Antibody Fv variants against a putative Se/S carrier protein-like domain

The binder covers a strand near the target's C-terminus, the tail that follows it, and an adjoining patch formed largely by loops. The target is a putative Se/S carrier protein-like domain-containing protein from Bacillota. All structures and effects here come from comparing computed models, and none is measured.

Target sequence: MNLDSYYVATFYSTNYALKCEKILKTKNLNIKLIPVPRQVSSNCGLAARFSPECLSIFLDLCKEGTIEVEGVYSVEKDGKSLTFTELDLT

Starting Fv: VH: EVQLVESGGGLVQPGGSLRLSCAASGFPLSYKYIHWVRQAPGKGLEWVAEFLPKDGSIYYADSVKGRFTISADTSKNTAYLQMNSLRAEDTAVYYCARANLVITETQIQKFLAYWGQGTLVTVSS VL: DIQMTQSPSSLSASVGDRVTITCRASQSIDDALAWYQQKPGKAPKLLIYSADKLQSGVPSRFSGSRSGTDFTLTISSLQPEDFATYYCQQVFSLPSTFGQGTKVEIK

The predicted pose of the binder on its target:
Amino acid sequence: MNLDSYYVATFYSTNYALKCEKILKTKNLNIKLIPVPRQVSSNCGLAARFSPECLSIFLDLCKEGTIEVEGVYSVEKDGKSLTFTELDLT
Amino acid sequence: EVQLVESGGGLVQPGGSLRLSCAASGFPLSYKYIHWVRQAPGKGLEWVAEFLPKDGSIYYADSVKGRFTISADTSKNTAYLQMNSLRAEDTAVYYCARANLVITETQIQKFLAYWGQGTLVTVSS
Amino acid sequence: DIQMTQSPSSLSASVGDRVTITCRASQSIDDALAWYQQKPGKAPKLLIYSADKLQSGVPSRFSGSRSGTDFTLTISSLQPEDFATYYCQQVFSLPSTFGQGTKVEIK
């Protein structure tokens, strides 16, 4: 597992987060619900973490409306610190 | 599809008032940084204000502070720029924009990824 | 306030030329710099964020770089649709500020 690069999706509510997890499990995608990182302001205390191989499918699901997210961030380690970059979901 | 549509521009006399609207669609306005940027005819871009409706944080450029007020109506998914005590130098196309973020340990960088098409405000006698 | 000094103010170039535009910050802004393209009568379009990151949907002929407080936008092979005015913006601290712009014209 590459711990230096991953993605975090934030949600408008817990229900959205749980729906996202269920949908991704039916598609055999490995996704983990985590507490939302403190650096990211979110309306919901849950976020979804996933690795780069899931990104393209995840974004397609967002574009078609199957998954509704507040935002998606790429996360990179910069020395001892993390950088969160909001992705363009279009 | 993310869209921002400005409206409410027009001709107004010096000292007058005008309210601009920024109607957002494709995302809930409350959760994103909304900026106002203006451009005088034939001139460059000037940042005017930044607003995060969710927590009410607002920052104004010195050139408009005390005269302009930004607000939102979340039920209409619309931000507003109330402009009072208008001057000739306020003549510009006014854009609203939504930021995408880059968050580091020390910064929240706000890059204007989505723009409306602008609305013209002319302040003239 | 942080001032952004952009150069040149205008330039003439031909299709296929390599074009370089620079922007200098009056103090350190780390990588907190954006580049925008604006065509007449249109809203600005984000090209580059965080000094050297390419925005989604922007052609790869556009690139950004940083050396200290000097920032560069490069168009490797100018296309007809690239004739426009370009602006840098610092987003390091409020108030955010733009450079004065660089107009790229057909030769």

Binder residues are marked heavy or light, and unmarked residues belong to the target. Numbering runs sequentially along each chain and follows no antibody scheme. Each variant is built on and compared with the template, meaning the best design so far.

At the start, CDR-H3 lies along the target strand, with heavy L101 and heavy I103 making backbone hydrogen bonds to E86 and F84. In CDR-H1, heavy P28 and heavy Y31 rest against Y12, while heavy K32 forms a salt bridge with E86.

1. Heavy L101->H likely makes the Fv a looser binder than the template. Histidine keeps the hydrogen bonds from this CDR-H3 backbone to E86. Elsewhere, heavy R98 gains a salt bridge with E86, but heavy Y31 loses its packing on Y12 and heavy K54 its hydrogen bond to S41. The cost may therefore come from a shift in the neighboring loops.

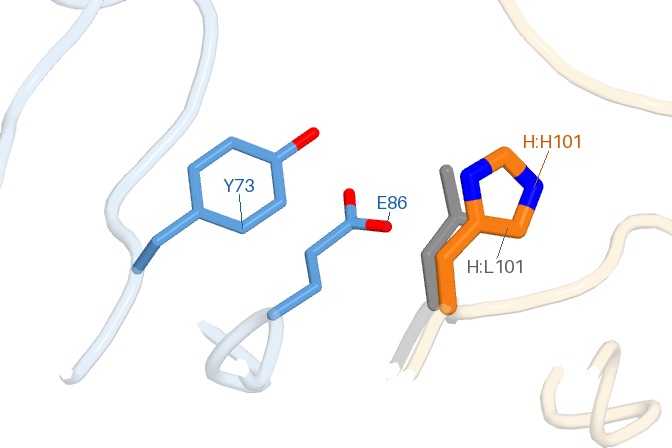
Heavy L101->H with target Y73 and E86, showing the old side chain in gray, the new one in orange and target residues in blue. The close-ups each come from a single predicted structure, whose polar contacts are dashed; a bond that most other predictions lack is treated as absent in the text.

2. The variant with heavy K54->F shows a predicted loss of affinity. Lysine at this CDR-H2 position donates a hydrogen bond to S41, whereas phenylalanine only grazes N43. This target loop consists of small polar residues, and a ring with no hydrogen-bonding group probably has little to offer it.

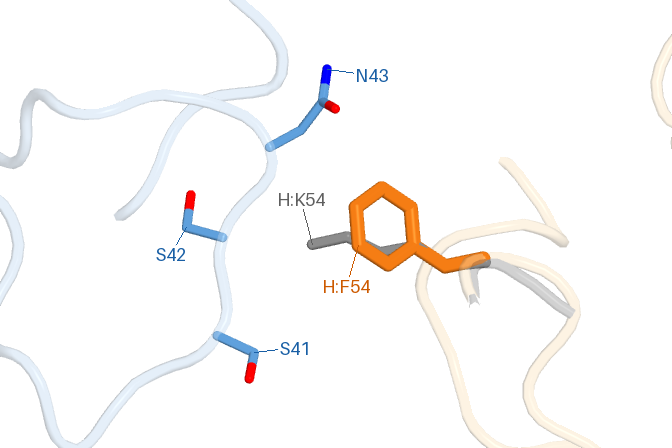
Heavy K54->F with target S41, S42 and N43.

3. When heavy N100->Q is applied, binding should persist about unchanged. Asparagine in CDR-H3 lies against E86. The longer glutamine keeps that contact and also reaches the E86 backbone with a hydrogen bond, whose benefit may be offset by having to order a more flexible side chain. The template keeps asparagine.

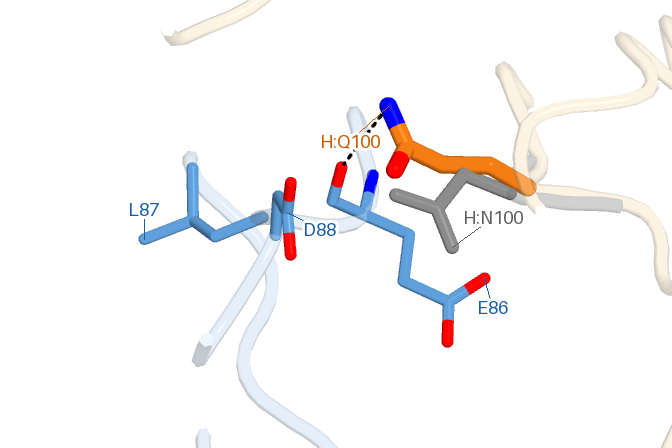
Heavy N100->Q with target E86, L87 and D88.

4. Carrying heavy Y31->L and heavy L101->Y, the binder forms a weaker predicted interaction than the template. Heavy Y31 touches Y12 and N43 and hydrogen bonds to the latter. Leucine sits against N43 and E70, giving up the aromatic contact and the hydrogen bond. Heavy Y101 preserves the backbone bonds to E86, and heavy R98 gains a salt bridge there. Losing the CDR-H1 tyrosine is a plausible cause, but the mutations cannot be separated.

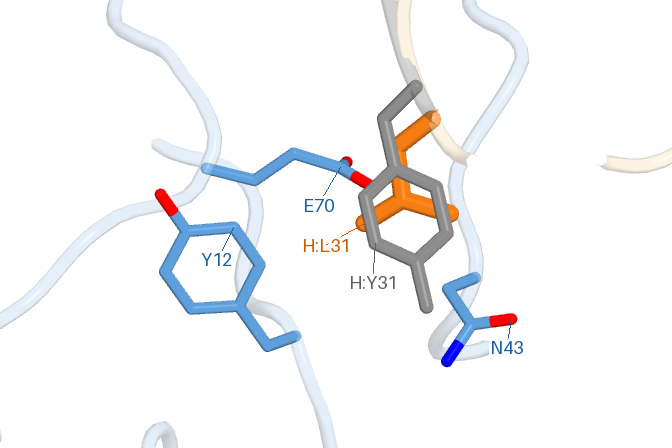
Heavy Y31->L with target Y12, N43 and E70.

5. With heavy V102->T, the binder is expected to grip the target worse. Valine in CDR-H3 packs against T85, while threonine only brushes T83, F84 and T85. The side chains have nearly the same shape, so trading a methyl for a hydroxyl seems to spoil a small nonpolar contact.

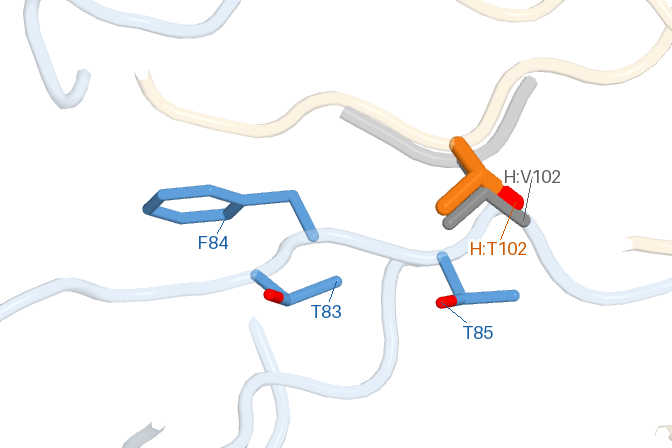
Heavy V102->T with target T83, F84 and T85.

6. Here is what heavy V102->L does: it leaves predicted affinity about the same. Packing moves from T85 to T83, its neighbor on the same face of the strand. Together with the threonine result, this suggests that nonpolar contact matters more here than exact shape. Valine stays in the template.

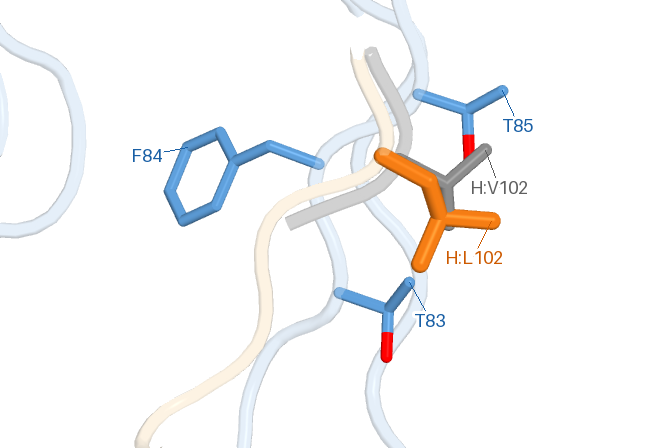
Heavy V102->L with target T83, F84 and T85.

7. Heavy L101->F with heavy Y114->L is predicted to make a looser binder than the template. Phenylalanine retains the backbone bonds and adds packing against Y73 and E86. At the end of CDR-H3, however, leucine gives up the tyrosine's hydrogen bond to D88 and finds no lasting contact. Heavy K54 also loses its bond to S41. The polar losses may outweigh the added packing, though neither mutation is tested alone.

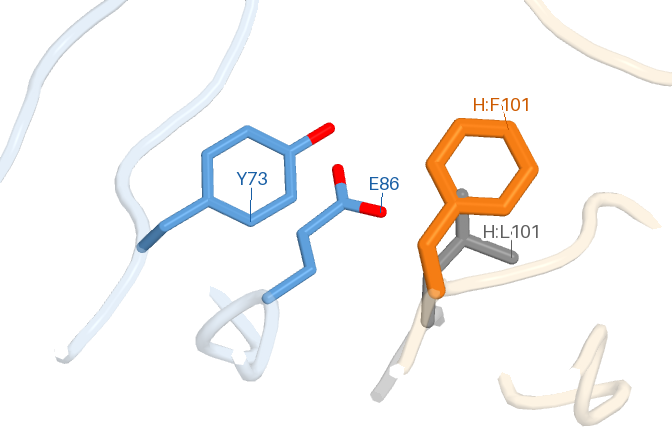
Heavy L101->F with target Y73 and E86.

8. The variant with heavy Y114->K shows a predicted gain in affinity. The hydrogen bond to D88 becomes a salt bridge, and the lysine also lies against T90. Elsewhere, heavy K54 gains packing on N43. A positive charge appears to suit the target's acidic tail better than a neutral hydroxyl does. This variant becomes the template.

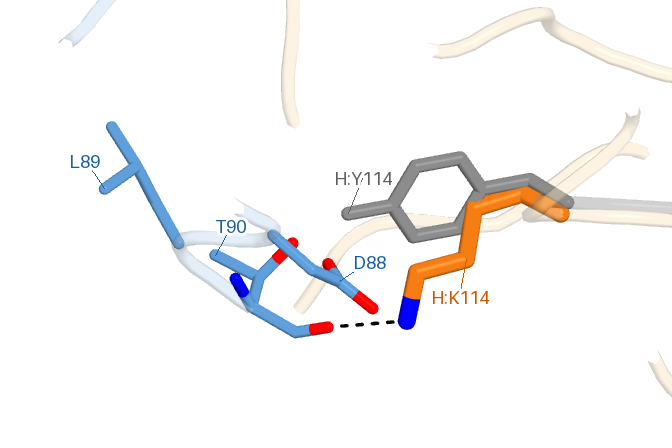
Heavy Y114->K with target D88, L89 and T90.

9. When heavy K32->G and heavy V102->S are applied, predicted binding weakens sharply. In the template, heavy K32 pairs with E86 and hydrogen bonds to the E70 backbone, and heavy V102 rests on T85. The variant cannot be placed reliably on the target, so its contacts are unknown. Glycine removes the charge and serine removes nonpolar surface, and either or both could be responsible.

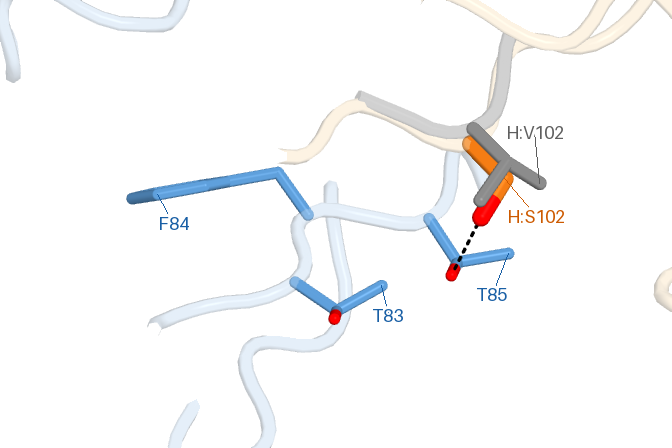
Heavy V102->S with target T83, F84 and T85.

10. Carrying heavy K54->N and heavy V102->N, the binder forms a far weaker modelled interaction than the template. Heavy K54 hydrogen bonds to and packs against N43 in this template, and asparagine keeps only the bond. Heavy N102 replaces packing on T85 with a hydrogen bond, while heavy I103 gains contact with F84. A penalty for polarity at heavy 102 would fit the earlier variants, but these modest contact changes do not explain the size of the drop or divide it between the mutations.

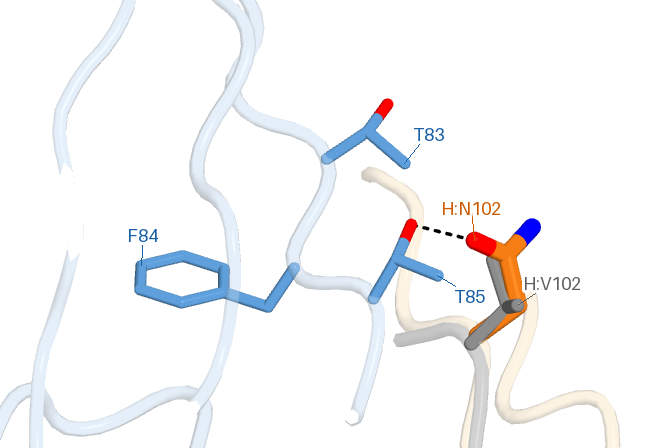
Heavy V102->N with target T83, F84 and T85.

11. With heavy P28->R, the binder is predicted to grip the target better. Proline in CDR-H1 simply rests on Y12. Arginine keeps that contact and extends to a hydrogen bond with Y16 and a salt bridge with E68, although heavy K54 stops packing on N43. Its long stem probably stands in for proline while its charged tip reaches new partners. The mutation is carried forward.

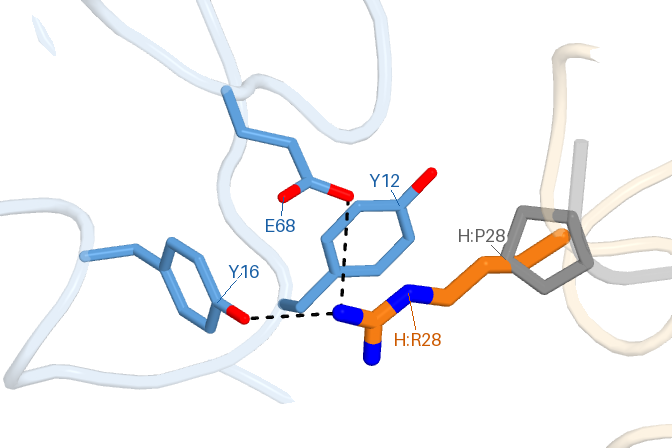
Heavy P28->R with target Y12, Y16 and E68.

12. Here is what heavy F111->R and light Y49->F do together: they raise predicted affinity. Heavy F111 in CDR-H3 has no consistent contact, whereas arginine hydrogen bonds to the E86 backbone. The framework ring at light 49 lies on T85 with or without its hydroxyl. Heavy R28 loses its salt bridge with E68. The new hydrogen bond is the more visible explanation, but neither mutation is isolated. Both enter the template.

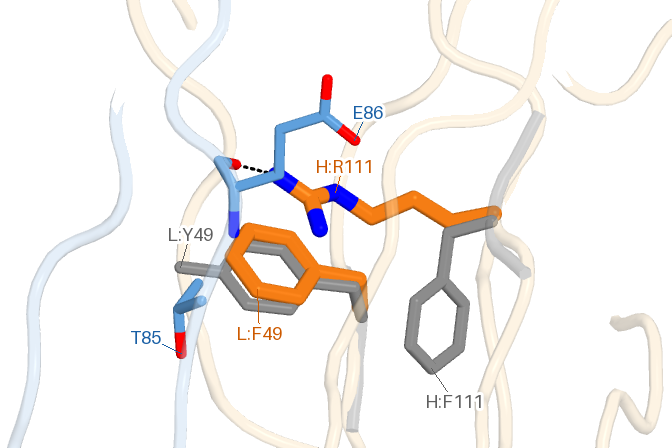
Light Y49->F and heavy F111->R with target T85 and E86.

13. Heavy F27->P is expected to make the binder neither tighter nor looser. Both residues only skim Y12 from this CDR-H1 position, which probably explains why so large a change in chemistry has so little effect at the interface. The template keeps phenylalanine.

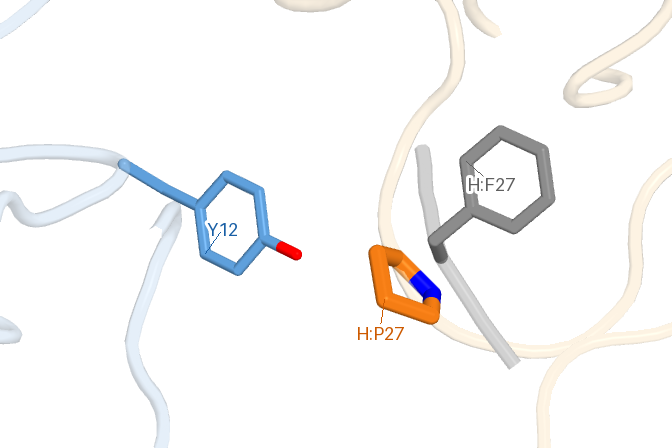
Heavy F27->P with target Y12.

14. The variant with heavy I103->L shows predicted affinity on a par with the template. Isoleucine at this stage packs against V40, while leucine touches Q39, V40, Y73 and F84 and keeps the backbone bond to F84. Heavy R28 regains its salt bridge with E68 and heavy E105 bonds to Q39, but heavy K54 loses its bond to S41. The broader contacts do not explain the unchanged result, and isoleucine stays.

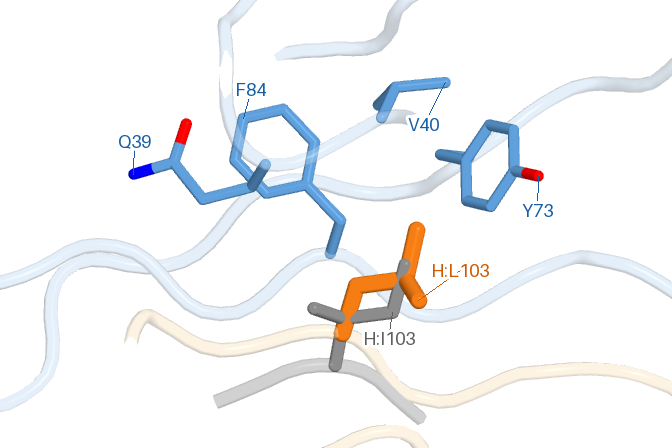
Heavy I103->L with target Q39, V40, Y73 and F84.

15. When heavy K114->R is applied, binding is predicted to strengthen. In the current template the lysine makes only glancing contact with D88 and T90. Arginine lies against D88, forms a salt bridge with it and hydrogen bonds to the L89 backbone. Salt bridges also appear from heavy R28 to E68, heavy K54 to E70 and heavy R98 to D88, while heavy Y31 loses packing on N43 and heavy K54 its bond to S41. The broad guanidinium group can plausibly engage both side chain and backbone of the tail more readily than lysine can. This variant becomes the template.

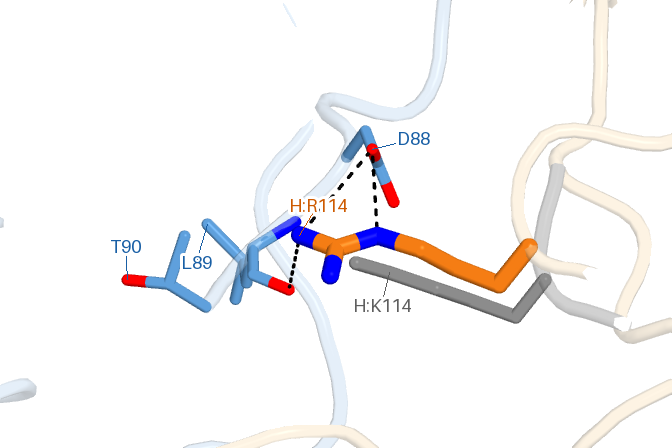
Heavy K114->R with target D88, L89 and T90.

16. Carrying heavy R98->D and heavy E105->F, the binder forms a weaker computed interaction than the template. Both mutations remove CDR-H3 salt bridges. Heavy R98 pairs with D88 and bonds to the L89 backbone, whereas aspartate holds no contact and may be repelled by the tail. Heavy E105 pairs with R38 and rests on S81, whereas phenylalanine scarcely meets S81 and L82. Heavy R28 also loses its link to E68, as do heavy K32 and heavy K54 to E70. Gains from heavy Y31 to N43, heavy K54 to S41 and heavy I103 to F84 apparently do not compensate. Each mutation's share is unknown.

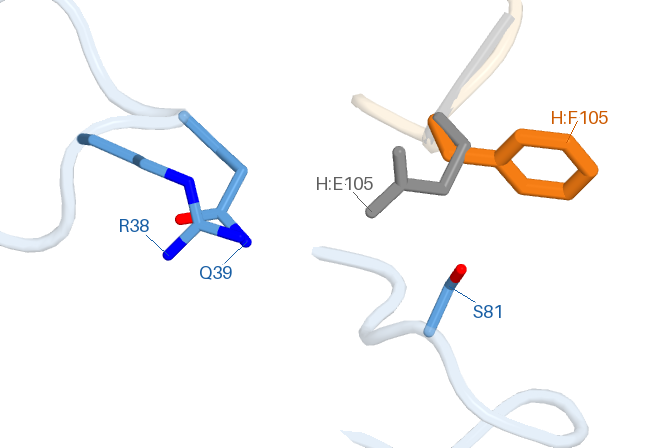
Heavy E105->F with target R38, Q39 and S81.

The best design overall is variant 15, which carries heavy P28->R, heavy F111->R, heavy Y114->R and light Y49->F relative to the start. It is predicted to bind far better than the starting Fv, and its interface is modelled with confidence.

Final Fv: VH: EVQLVESGGGLVQPGGSLRLSCAASGFRLSYKYIHWVRQAPGKGLEWVAEFLPKDGSIYYADSVKGRFTISADTSKNTAYLQMNSLRAEDTAVYYCARANLVITETQIQKRLARWGQGTLVTVSS VL: DIQMTQSPSSLSASVGDRVTITCRASQSIDDALAWYQQKPGKAPKLLIFSADKLQSGVPSRFSGSRSGTDFTLTISSLQPEDFATYYCQQVFSLPSTFGQGTKVEIK

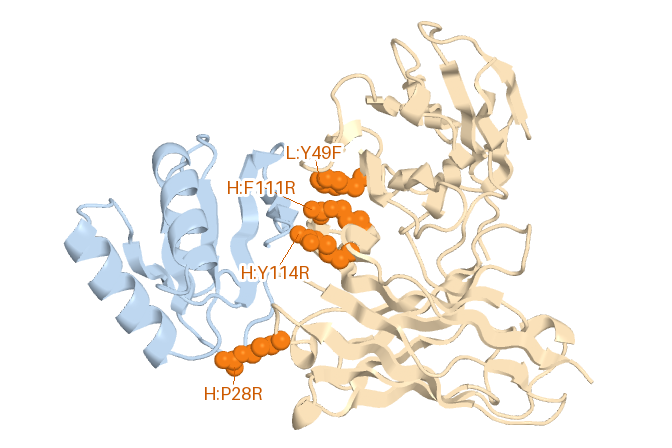
The final complex, with the target in pale blue, the binder in pale orange and side chains that differ from the start as orange spheres.

The predictions favor a binder that pairs its CDR-H3 backbone with F84 and E86, through heavy 103 and heavy 101, and surrounds that pairing with positive side chains directed at the target's acidic residues. The clearest evidence is for arginine at heavy 114, facing D88 and L89, and at heavy 28, facing Y12, Y16 and E68. Heavy R111 and light F49 are favored as a pair. Heavy Y31, heavy K32, heavy R98 and heavy E105, which meets the basic R38, all look worth keeping, though each is changed only alongside another mutation.

Along the strand, the predictions favor aliphatic side chains: leucine at heavy 101, valine or leucine at heavy 102, and isoleucine or leucine at heavy 103. They disfavor polar residues at heavy 102, the tested replacements of heavy K54, and variants that strip charges facing E86 or D88. Every variant with a ring at heavy 101 also fares worse, though only histidine is tested alone. Extra contacts at heavy 100 or heavy 103 bring no predicted gain by themselves.